The target is a PIN domain-containing protein from Pyrobaculum.

Target sequence: MTRGVVLGILDGELADVEREIVSGRLIPYISAVNLAEVEYVLRRRAGAEAASRVVDLLTKSRVFKVVDRLELHRAAAECKCKNAVAIGDCYAIALACLLGVKAYFRREVELERVVKRNRELEDVVYFI

Starting nanobody, numbered sequentially along the chain: QVQLVESGGGLVQAGASLRLSCAASGSLSTGFVDIMGWYRQAPGKQRELVAAILIADGTTNYADSVKGRFTISRDRAKNMVYLQMNSLKPEDTAVYYCNFLRILFGLIEESWGQGTQVTVSS

Structure prediction before any mutation:
């Protein structure tokens, strides 16, 4: 059984998630906005040429599926207006909702507080 | 979570060399994009990138102010990263921090060392 994984920022034990993805039992999804965030972090740390190369390798390897469609942008905007959540996290949450899967996040005090107050988010967000 | 321990700082005269070491503990996976590097922070200034290295292929990135003088390298078997600092100048005086960054499927995980002081006297 293959489950979609929408990933935010993770802290902790990534080994189990990696094993599931390598085996093909878990297919990660990422919004184009979240991919842009990955690229700008790489640009600041490793320089523009290395960042482009790494992002290209990740997308060509089919390690994750990139999503960029109008419905996602509208859902992320709605999430941002309803919740005190960063826009990048709203994209991960919105993508999980559209796909009918979970959005996996590291535990973080502010995000946990927001999720606890909202049943809809509680059904979608999974802390690891 | 990756933990980092720096060593090798000290007091030296301008023109001297110094080698910093950073040991990474914890699990390193071949499926991740791992970047290690060095940042520095002088009194009253913001922390700035000095050098970084992609662990998998050894690609390096240097701040302009240290190009030609500093060299970053790695020993993958020992999970070590080194910063060779040559032709040191008083303006290189700072606390040097080792940094680890892991990127996996849009996940960004970052760790910092506690820092090691480098002081360059004129």
């Amino acid at each position: 059984m293959t489950r979609g994984v929408v990933l935010g920022i993770l802290d902790g034990e990534l080994a189990d998630v990696e094993r599931e993805i390598v085996s093909g039992r878990l297919i990660p999804y990422i919004s184009a906005v979240n991919l842009a965030e990955v690229e700008y972090v790489l640009r600041r740390r490793a320089g523009a040429e290395a960042a482009s190369r790494v992002v290209d390798l990740l997308t060509k390897s089919r390690v994750f599926k990139v999503v960029d469609r109008l419905e996602l942008h509208r859902a992320a905007a709605e999430c941002k207006c309803k919740n005190a959540v960063a826009i990048g996290d709203c994209y991960a949450i919105a993508l999980a909702c559209l796909l009918g899967v979970k959005a996996y996040f590291r535990r973080e005090v502010e995000l946990e507080r927001v999720v606890k107050r909202n049943r809809e988010l509680e059904d979608v967000v999974y802390f690891i | 979570q990756v933990q980092l321990v720096e060593s090798g700082g000290g007091l030296v005269q301008a023109g001297a060399s110094l080698r910093l070491s950073c040991a990474a503990s914890g699990s390193l996976s071949t499926g991740f994009v791992d970047i290690m590097g060095w940042y520095r922070q002088a009194p009253g200034k913001q922390r700035e990138l000095v050098a970084a290295i992609l662990i998998a292929d050894g690609t390096t990135n240097y701040a302009d102010s240290v190009k030609g003088r500093f060299t970053i390298s790695r020993d993958r078997a020992k999970n070590m990263v080194y910063l060779q600092m040559n032709s040191l100048k008083p303006e290189d005086t700072a606390v040097y921090y080792c940094n680890f960054l892991r990127i996996l499927f849009g996940l960004i995980e970052e760790s910092w060392g506690q820092g090691t002081q480098v002081t360059v006297s004129s």

Every structure and binding effect described here is a computed prediction rather than a measurement.

## Trial 1: N61R

The binder's Asn61, in CDR2, hydrogen-bonds to the backbone of target Arg45 and rests against Ala46. Predicted affinity after N61R stands far below that of the incumbent, the starting nanobody. The mutant has no reliable pose. Arginine is probably too long to reproduce the short amide's hydrogen bond, and it brings positive charge close to Arg45.

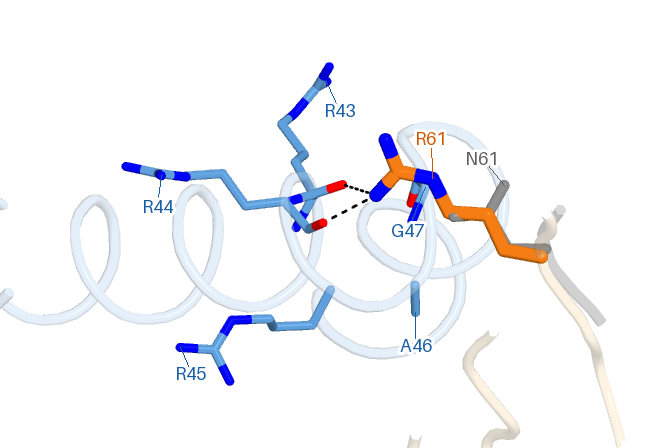
N61R beside target Arg44, Arg45 and Ala46, with the old side chain in gray, the new one in orange and target residues in blue. The close-ups each come from a single predicted structure, whose polar contacts are dashed; the text follows the consensus of the predictions, so the two can differ.

## Trial 2: L54F, L107D, E109I

In CDR2, Leu54 grazes target Ala46, Ala50, Arg53 and Val54. In CDR3, Leu107 packs against target Leu14, which Glu109 only brushes. Honestly, the triple mutant looks like a step backward in predicted binding. Its placement is uncertain. Aspartate is a poor partner for leucine, so L107D is a plausible cause, but the mutations cannot be separated.

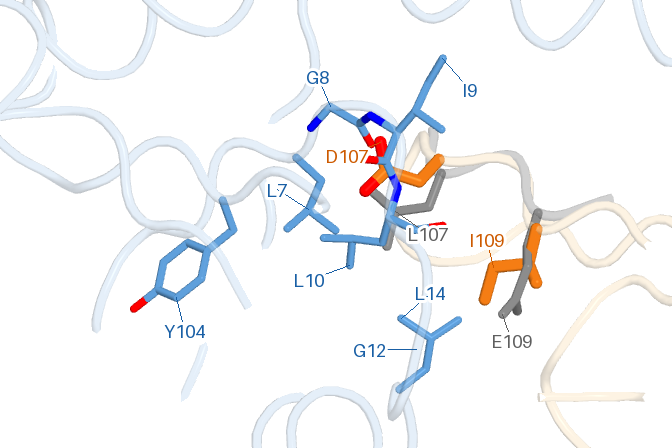
L107D and E109I, overlaid on the incumbent's pose, near target Leu10, Leu14 and Tyr104.

## Trial 3: T59R, I103W, I108R

The binder's Thr59 hydrogen-bonds to target Arg53, while Ile103 lies against target Val38 and Leu42, and Ile108 against Val41. Together, these mutations likely disfavor complex formation, and strongly. No dependable complex emerges. Each has a possible cost: Arg59 could repel Arg53, tryptophan could crowd the helix, and Arg108 puts a charge where a nonpolar contact was.

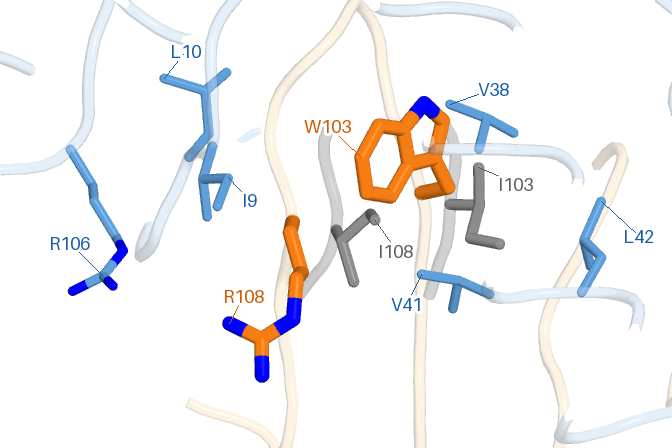
I103W and I108R, overlaid on the incumbent's pose, with target Val38, Val41 and Leu42.

## Trial 4: F105V

The binder's Phe105, in CDR3, reaches a hydrophobic patch made of target Ile21, Pro28, Val63 and Phe64. F105V may render the binder far less potent at binding the target than the incumbent. The valine cannot be placed with confidence. With the loop as it stands, a smaller side chain presumably gives up packing that its neighbors do not replace.

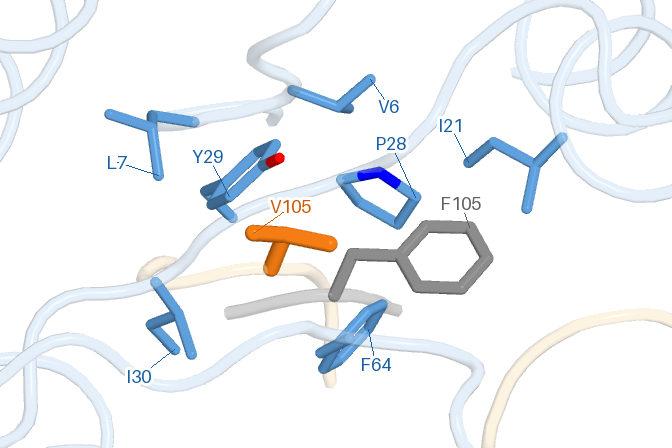
F105V among target Ile21, Pro28, Ile30 and Phe64.

## Trial 5: L107R

The binder's Leu107 makes a nonpolar contact with target Leu14, and here it alone changes. The L107R variant is predicted to lose affinity. There is no trustworthy pose to inspect, but the result suggests that this position prefers an uncharged, greasy side chain. That would also fit the aspartate in trial 2.

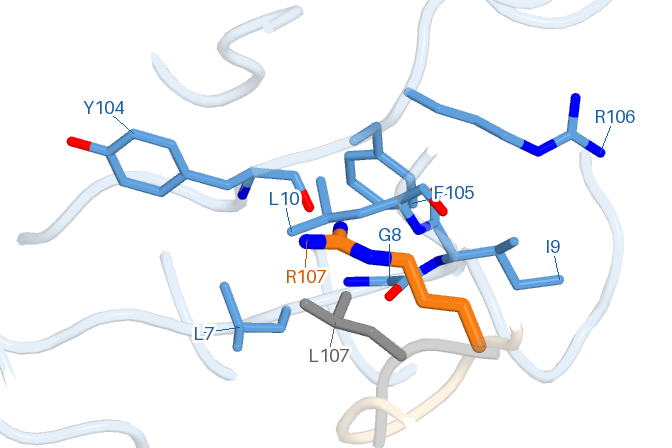
L107R, overlaid on the incumbent's pose, near target Leu7, Ile9 and Leu10.

## Trial 6: F105W, G106Q, E110Y

All of these sit in CDR3. Phe105 occupies the patch around target Pro28, Gly106 lightly touches target Ile30 and Val38, and Glu110 forms a salt bridge with target Arg45. Modelled affinity after the mutations stands below that of the incumbent. The binding mode is unresolved. Tyrosine cannot supply the salt bridge, and extra bulk at 105 and 106 could distort the loop; any of these might be responsible.

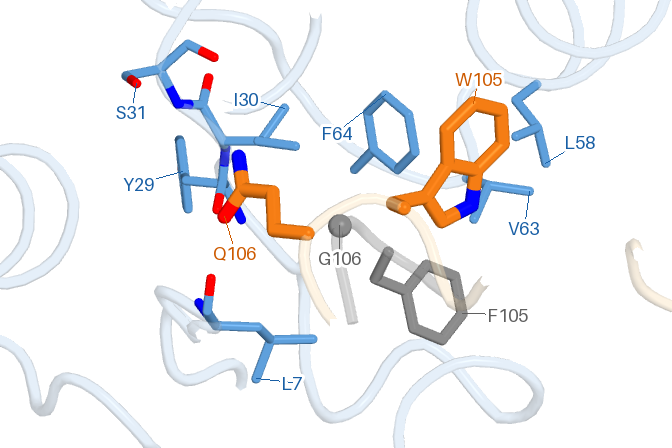
F105W and G106Q, overlaid on the incumbent's pose, with target Ile30, Val63 and Phe64.

## Trial 7: I35K, L54E, F105Y

The binder's Ile35, in CDR1, skims target Leu42, Arg45 and Ala46. Leu54 sits loosely by target Ala50 and its neighbors, and Phe105 packs into the Pro28 patch. Honestly, this mutant looks like a large step backward in the predictions. It finds no convincing pose. Every mutation adds polarity beside a partly or wholly nonpolar surface, and Lys35 may also repel Arg45.

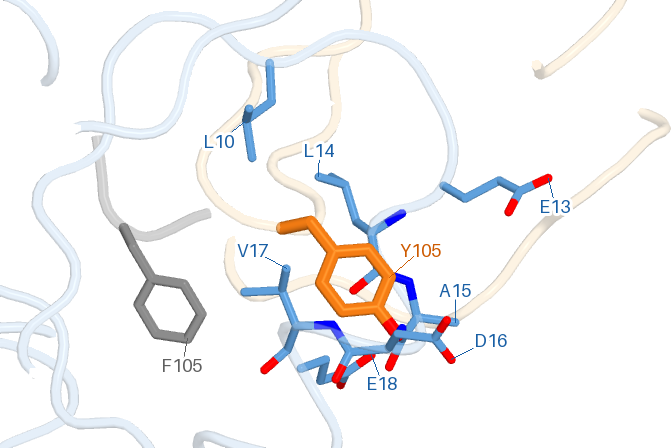
F105Y, overlaid on the incumbent's pose, with target Leu14, Val17 and Glu18.

## Trial 8: S29A, T30L, D57W

In CDR1, Ser29 hydrogen-bonds to target Glu18, which Thr30 just reaches. In CDR2, Asp57 makes a salt bridge with target Arg53. The combination likely disfavors complex formation. Although the new contacts are unknown, alanine lacks the hydroxyl and tryptophan the charge that those polar interactions use, which could account for the decline.

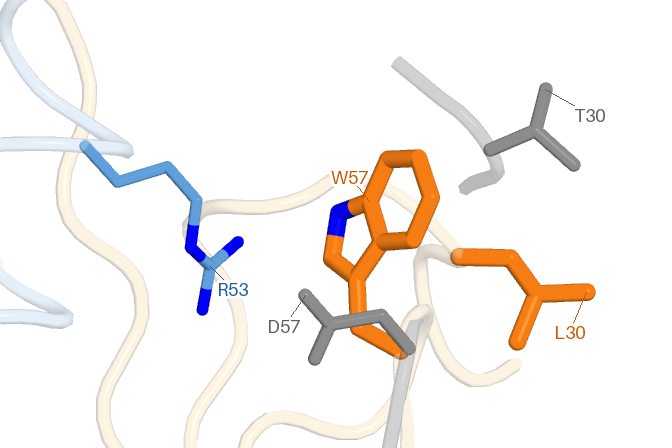
D57W and T30L, overlaid on the incumbent's pose, with target Arg53.

## Trial 9: T30S, L54I, L104R

The binder's Thr30 has only glancing contact with target Glu18, as does Leu54 with the surface around target Ala50. Leu104 packs against target Leu14. These mutations may render the binder much less potent at binding than the incumbent. The complex is poorly defined. T30S and L54I are conservative, so suspicion falls on the charge introduced by L104R, though it is not tested alone.

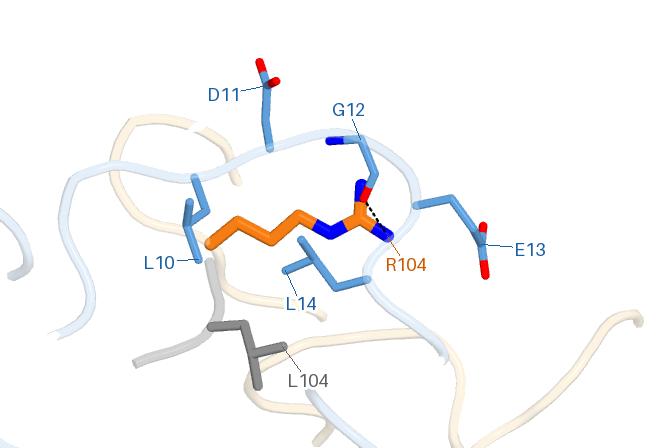
L104R near target Leu10, Glu13 and Leu14.

## Trial 10: L54V, F105S, L107F

The binder's Leu54 is at the fringe of target Ala46 and Ala50, Phe105 covers the Pro28 patch, and Leu107 leans on target Leu14. This variant is predicted to lose a great deal of affinity. No clear pose results. A small, polar serine seems ill suited to the hydrophobic patch, and the other mutations cannot be judged separately.

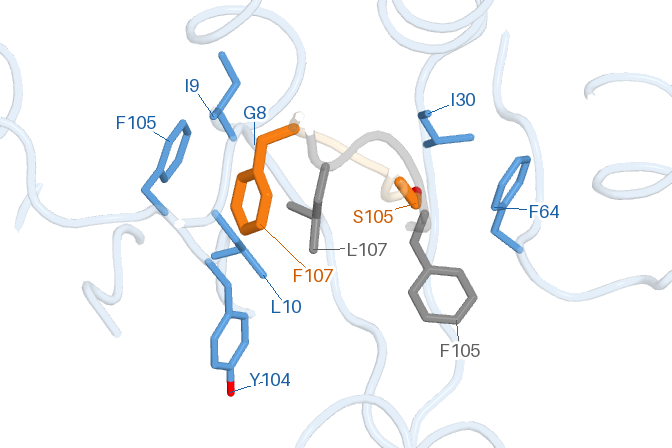
F105S and L107F, overlaid on the incumbent's pose, near target Leu10, Ile30 and Phe64.

## Trial 11: L54M, D57V, I103V

The binder's Leu54 lightly contacts target Arg53 and nearby residues, Asp57 pairs with that arginine, and Ile103 packs against target Val38 and Leu42. Computed affinity after these mutations stands far below that of the incumbent. The orientation is again uncertain. Losing the salt bridge and trimming a packed isoleucine could both contribute.

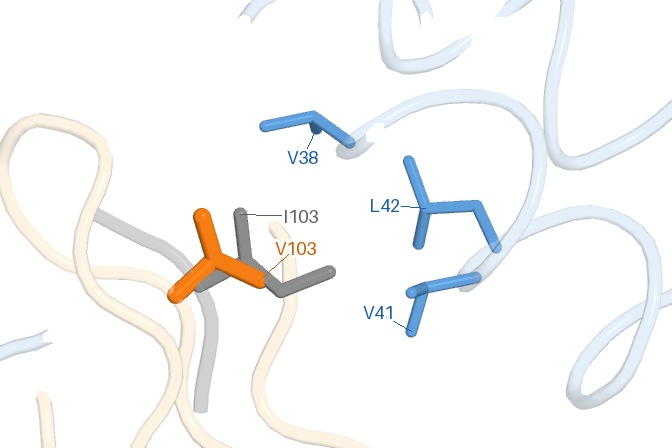
I103V, overlaid on the incumbent's pose, against target Val38, Val41 and Leu42.

## Trial 12: A52S

The binder's Ala52, in CDR2, makes only faint contact with target Arg45. Honestly, the A52S mutant looks like a wash in predicted binding. Ser52 does gain a hydrogen bond to the backbone of Arg45, but that may merely repay the cost of stripping water from the hydroxyl. The incumbent keeps its alanine.

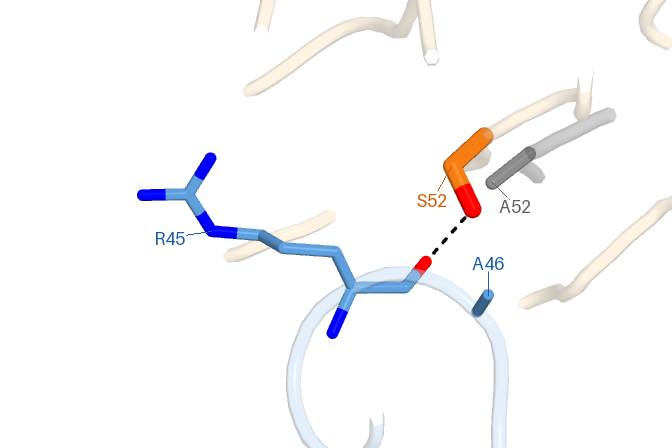
A52S beside target Arg45 and Ala46.

## Trial 13: I35Y

The binder's Ile35 sits just within reach of target Leu42, Arg45 and Ala46. I35Y likely disfavors complex formation by a wide margin. The mutant lacks a credible pose. A light contact need not mean spare room: tyrosine, like the lysine in trial 7, may be too long or too polar for this spot.

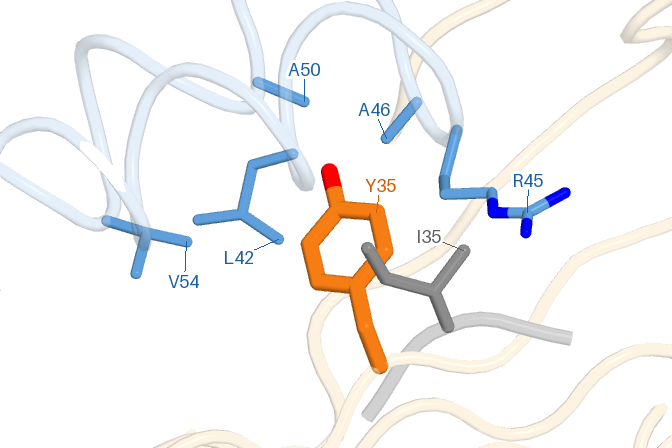
I35Y near target Leu42, Arg45, Ala46 and Val54.

## Trial 14: F32W, I108F, E109D

The binder's Phe32, in CDR1, rests on target Glu18. In CDR3, Ile108 packs against target Val41, and Glu109 brushes Leu14. These mutations may render the binder more potent at binding the target, and they are carried forward as the new incumbent.

Trp32 stays on Glu18. Phe108 keeps Val41 and adds target Met1, Thr2 and Val38, while Asp109 packs against target Arg106 and forms a salt bridge with it. The unchanged Leu54 also settles onto target Ala46. Broader aromatic packing and the new charge pair are plausible reasons, though no mutation can take the credit alone.

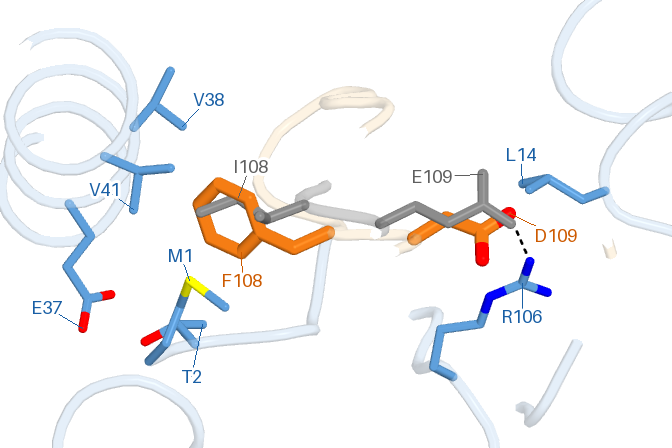
I108F and E109D with target Met1, Thr2, Val38, Val41 and Arg106.

## Trial 15: F105V

The binder's Phe105 still contacts target Ile21, Pro28, Val63 and Phe64, now alongside Phe108 and Asp109. The F105V variant of this design is predicted to gain affinity, and it becomes the incumbent.

Val105 packs against target Pro28 and Ile30, and the surrounding contacts shift. Binder Leu104 leaves Leu14 for Ile21, Leu107 meets target Arg106, and Asp109 comes near the like-charged target Glu18. The same mutation fares far worse in trial 4, so its effect depends on the trial 14 mutations. Perhaps they hold CDR3 well enough for it to repack around a smaller residue.

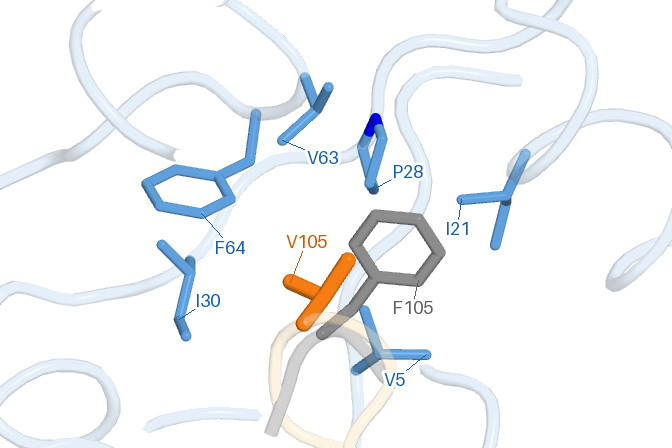
F105V with target Ile21, Pro28, Ile30 and Phe64.

## Trial 16: L54I, L104R, L107R

The binder's Leu54 now packs against target Ala46. Leu104 lies on target Glu18, Ile21 and Val22, and Leu107 on target Gly4, Val5, Arg106 and Ile128. Predicted affinity after these mutations stands far below that of the incumbent. No reliable complex is modelled. The arginines probably disrupt largely nonpolar packing, and Arg107 could repel target Arg106, although L54I may contribute too.

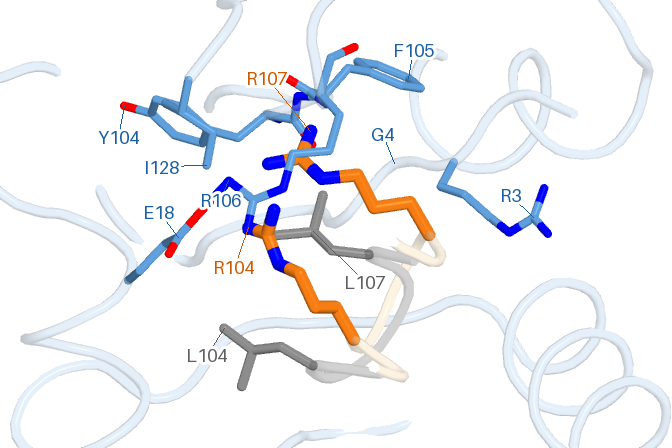
L104R and L107R, overlaid on the incumbent's pose, near target Glu18, Arg106 and Ile128.

## What this target wants

The best design comes from trial 15 and carries F32W, F105V, I108F and E109D. It has a confidently modelled interface and is predicted to bind far better than the starting nanobody.

Final sequence: QVQLVESGGGLVQAGASLRLSCAASGSLSTGWVDIMGWYRQAPGKQRELVAAILIADGTTNYADSVKGRFTISRDRAKNMVYLQMNSLKPEDTAVYYCNFLRILVGLFDESWGQGTQVTVSS

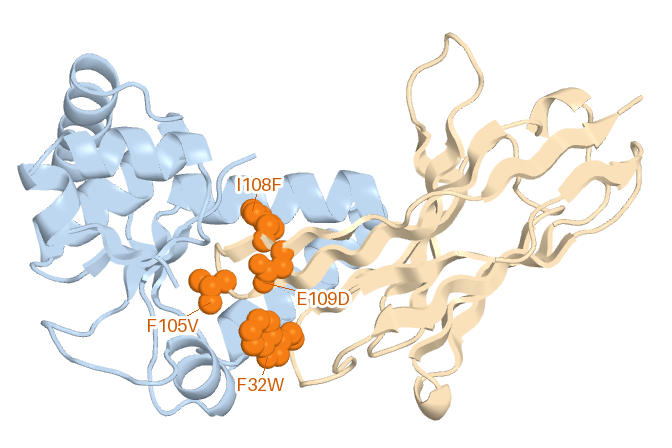
The final complex, with the target in pale blue, the binder in pale orange and the mutated side chains as orange spheres.

The predictions favor polar and acidic partners for the target's arginines. Arg45 is the hub: binder Tyr39 and Asn99 hydrogen-bond to it, Asn61 engages its backbone, Glu110 supplies a salt bridge, and Ile35, Leu49 and Leu101 pack around it. Target Arg53 pairs with Asp57 and Thr59, and target Arg106 with Asp109.

They also favor a hydrophobic CDR3. Binder Ile103 and Phe108 cover the helix bearing Val38, Val41 and Leu42, Leu104 meets Ile21 and Val22, and Leu107 lies against Val5 and Ile128. Gly106 makes a backbone hydrogen bond to target Gly4. Position 105 suits a nonpolar residue whose size depends on context, with valine preferred only once Trp32, Phe108 and Asp109 are present. The role of Trp32 is unclear, as it makes no notable contact in the final model.

The clearest things to avoid, each predicted to hurt alone, are arginine at binder position 61 or 107 and tyrosine at 35. Combined mutations also caution against charge at 104 or 108 and against removing the acids at 57 and 110.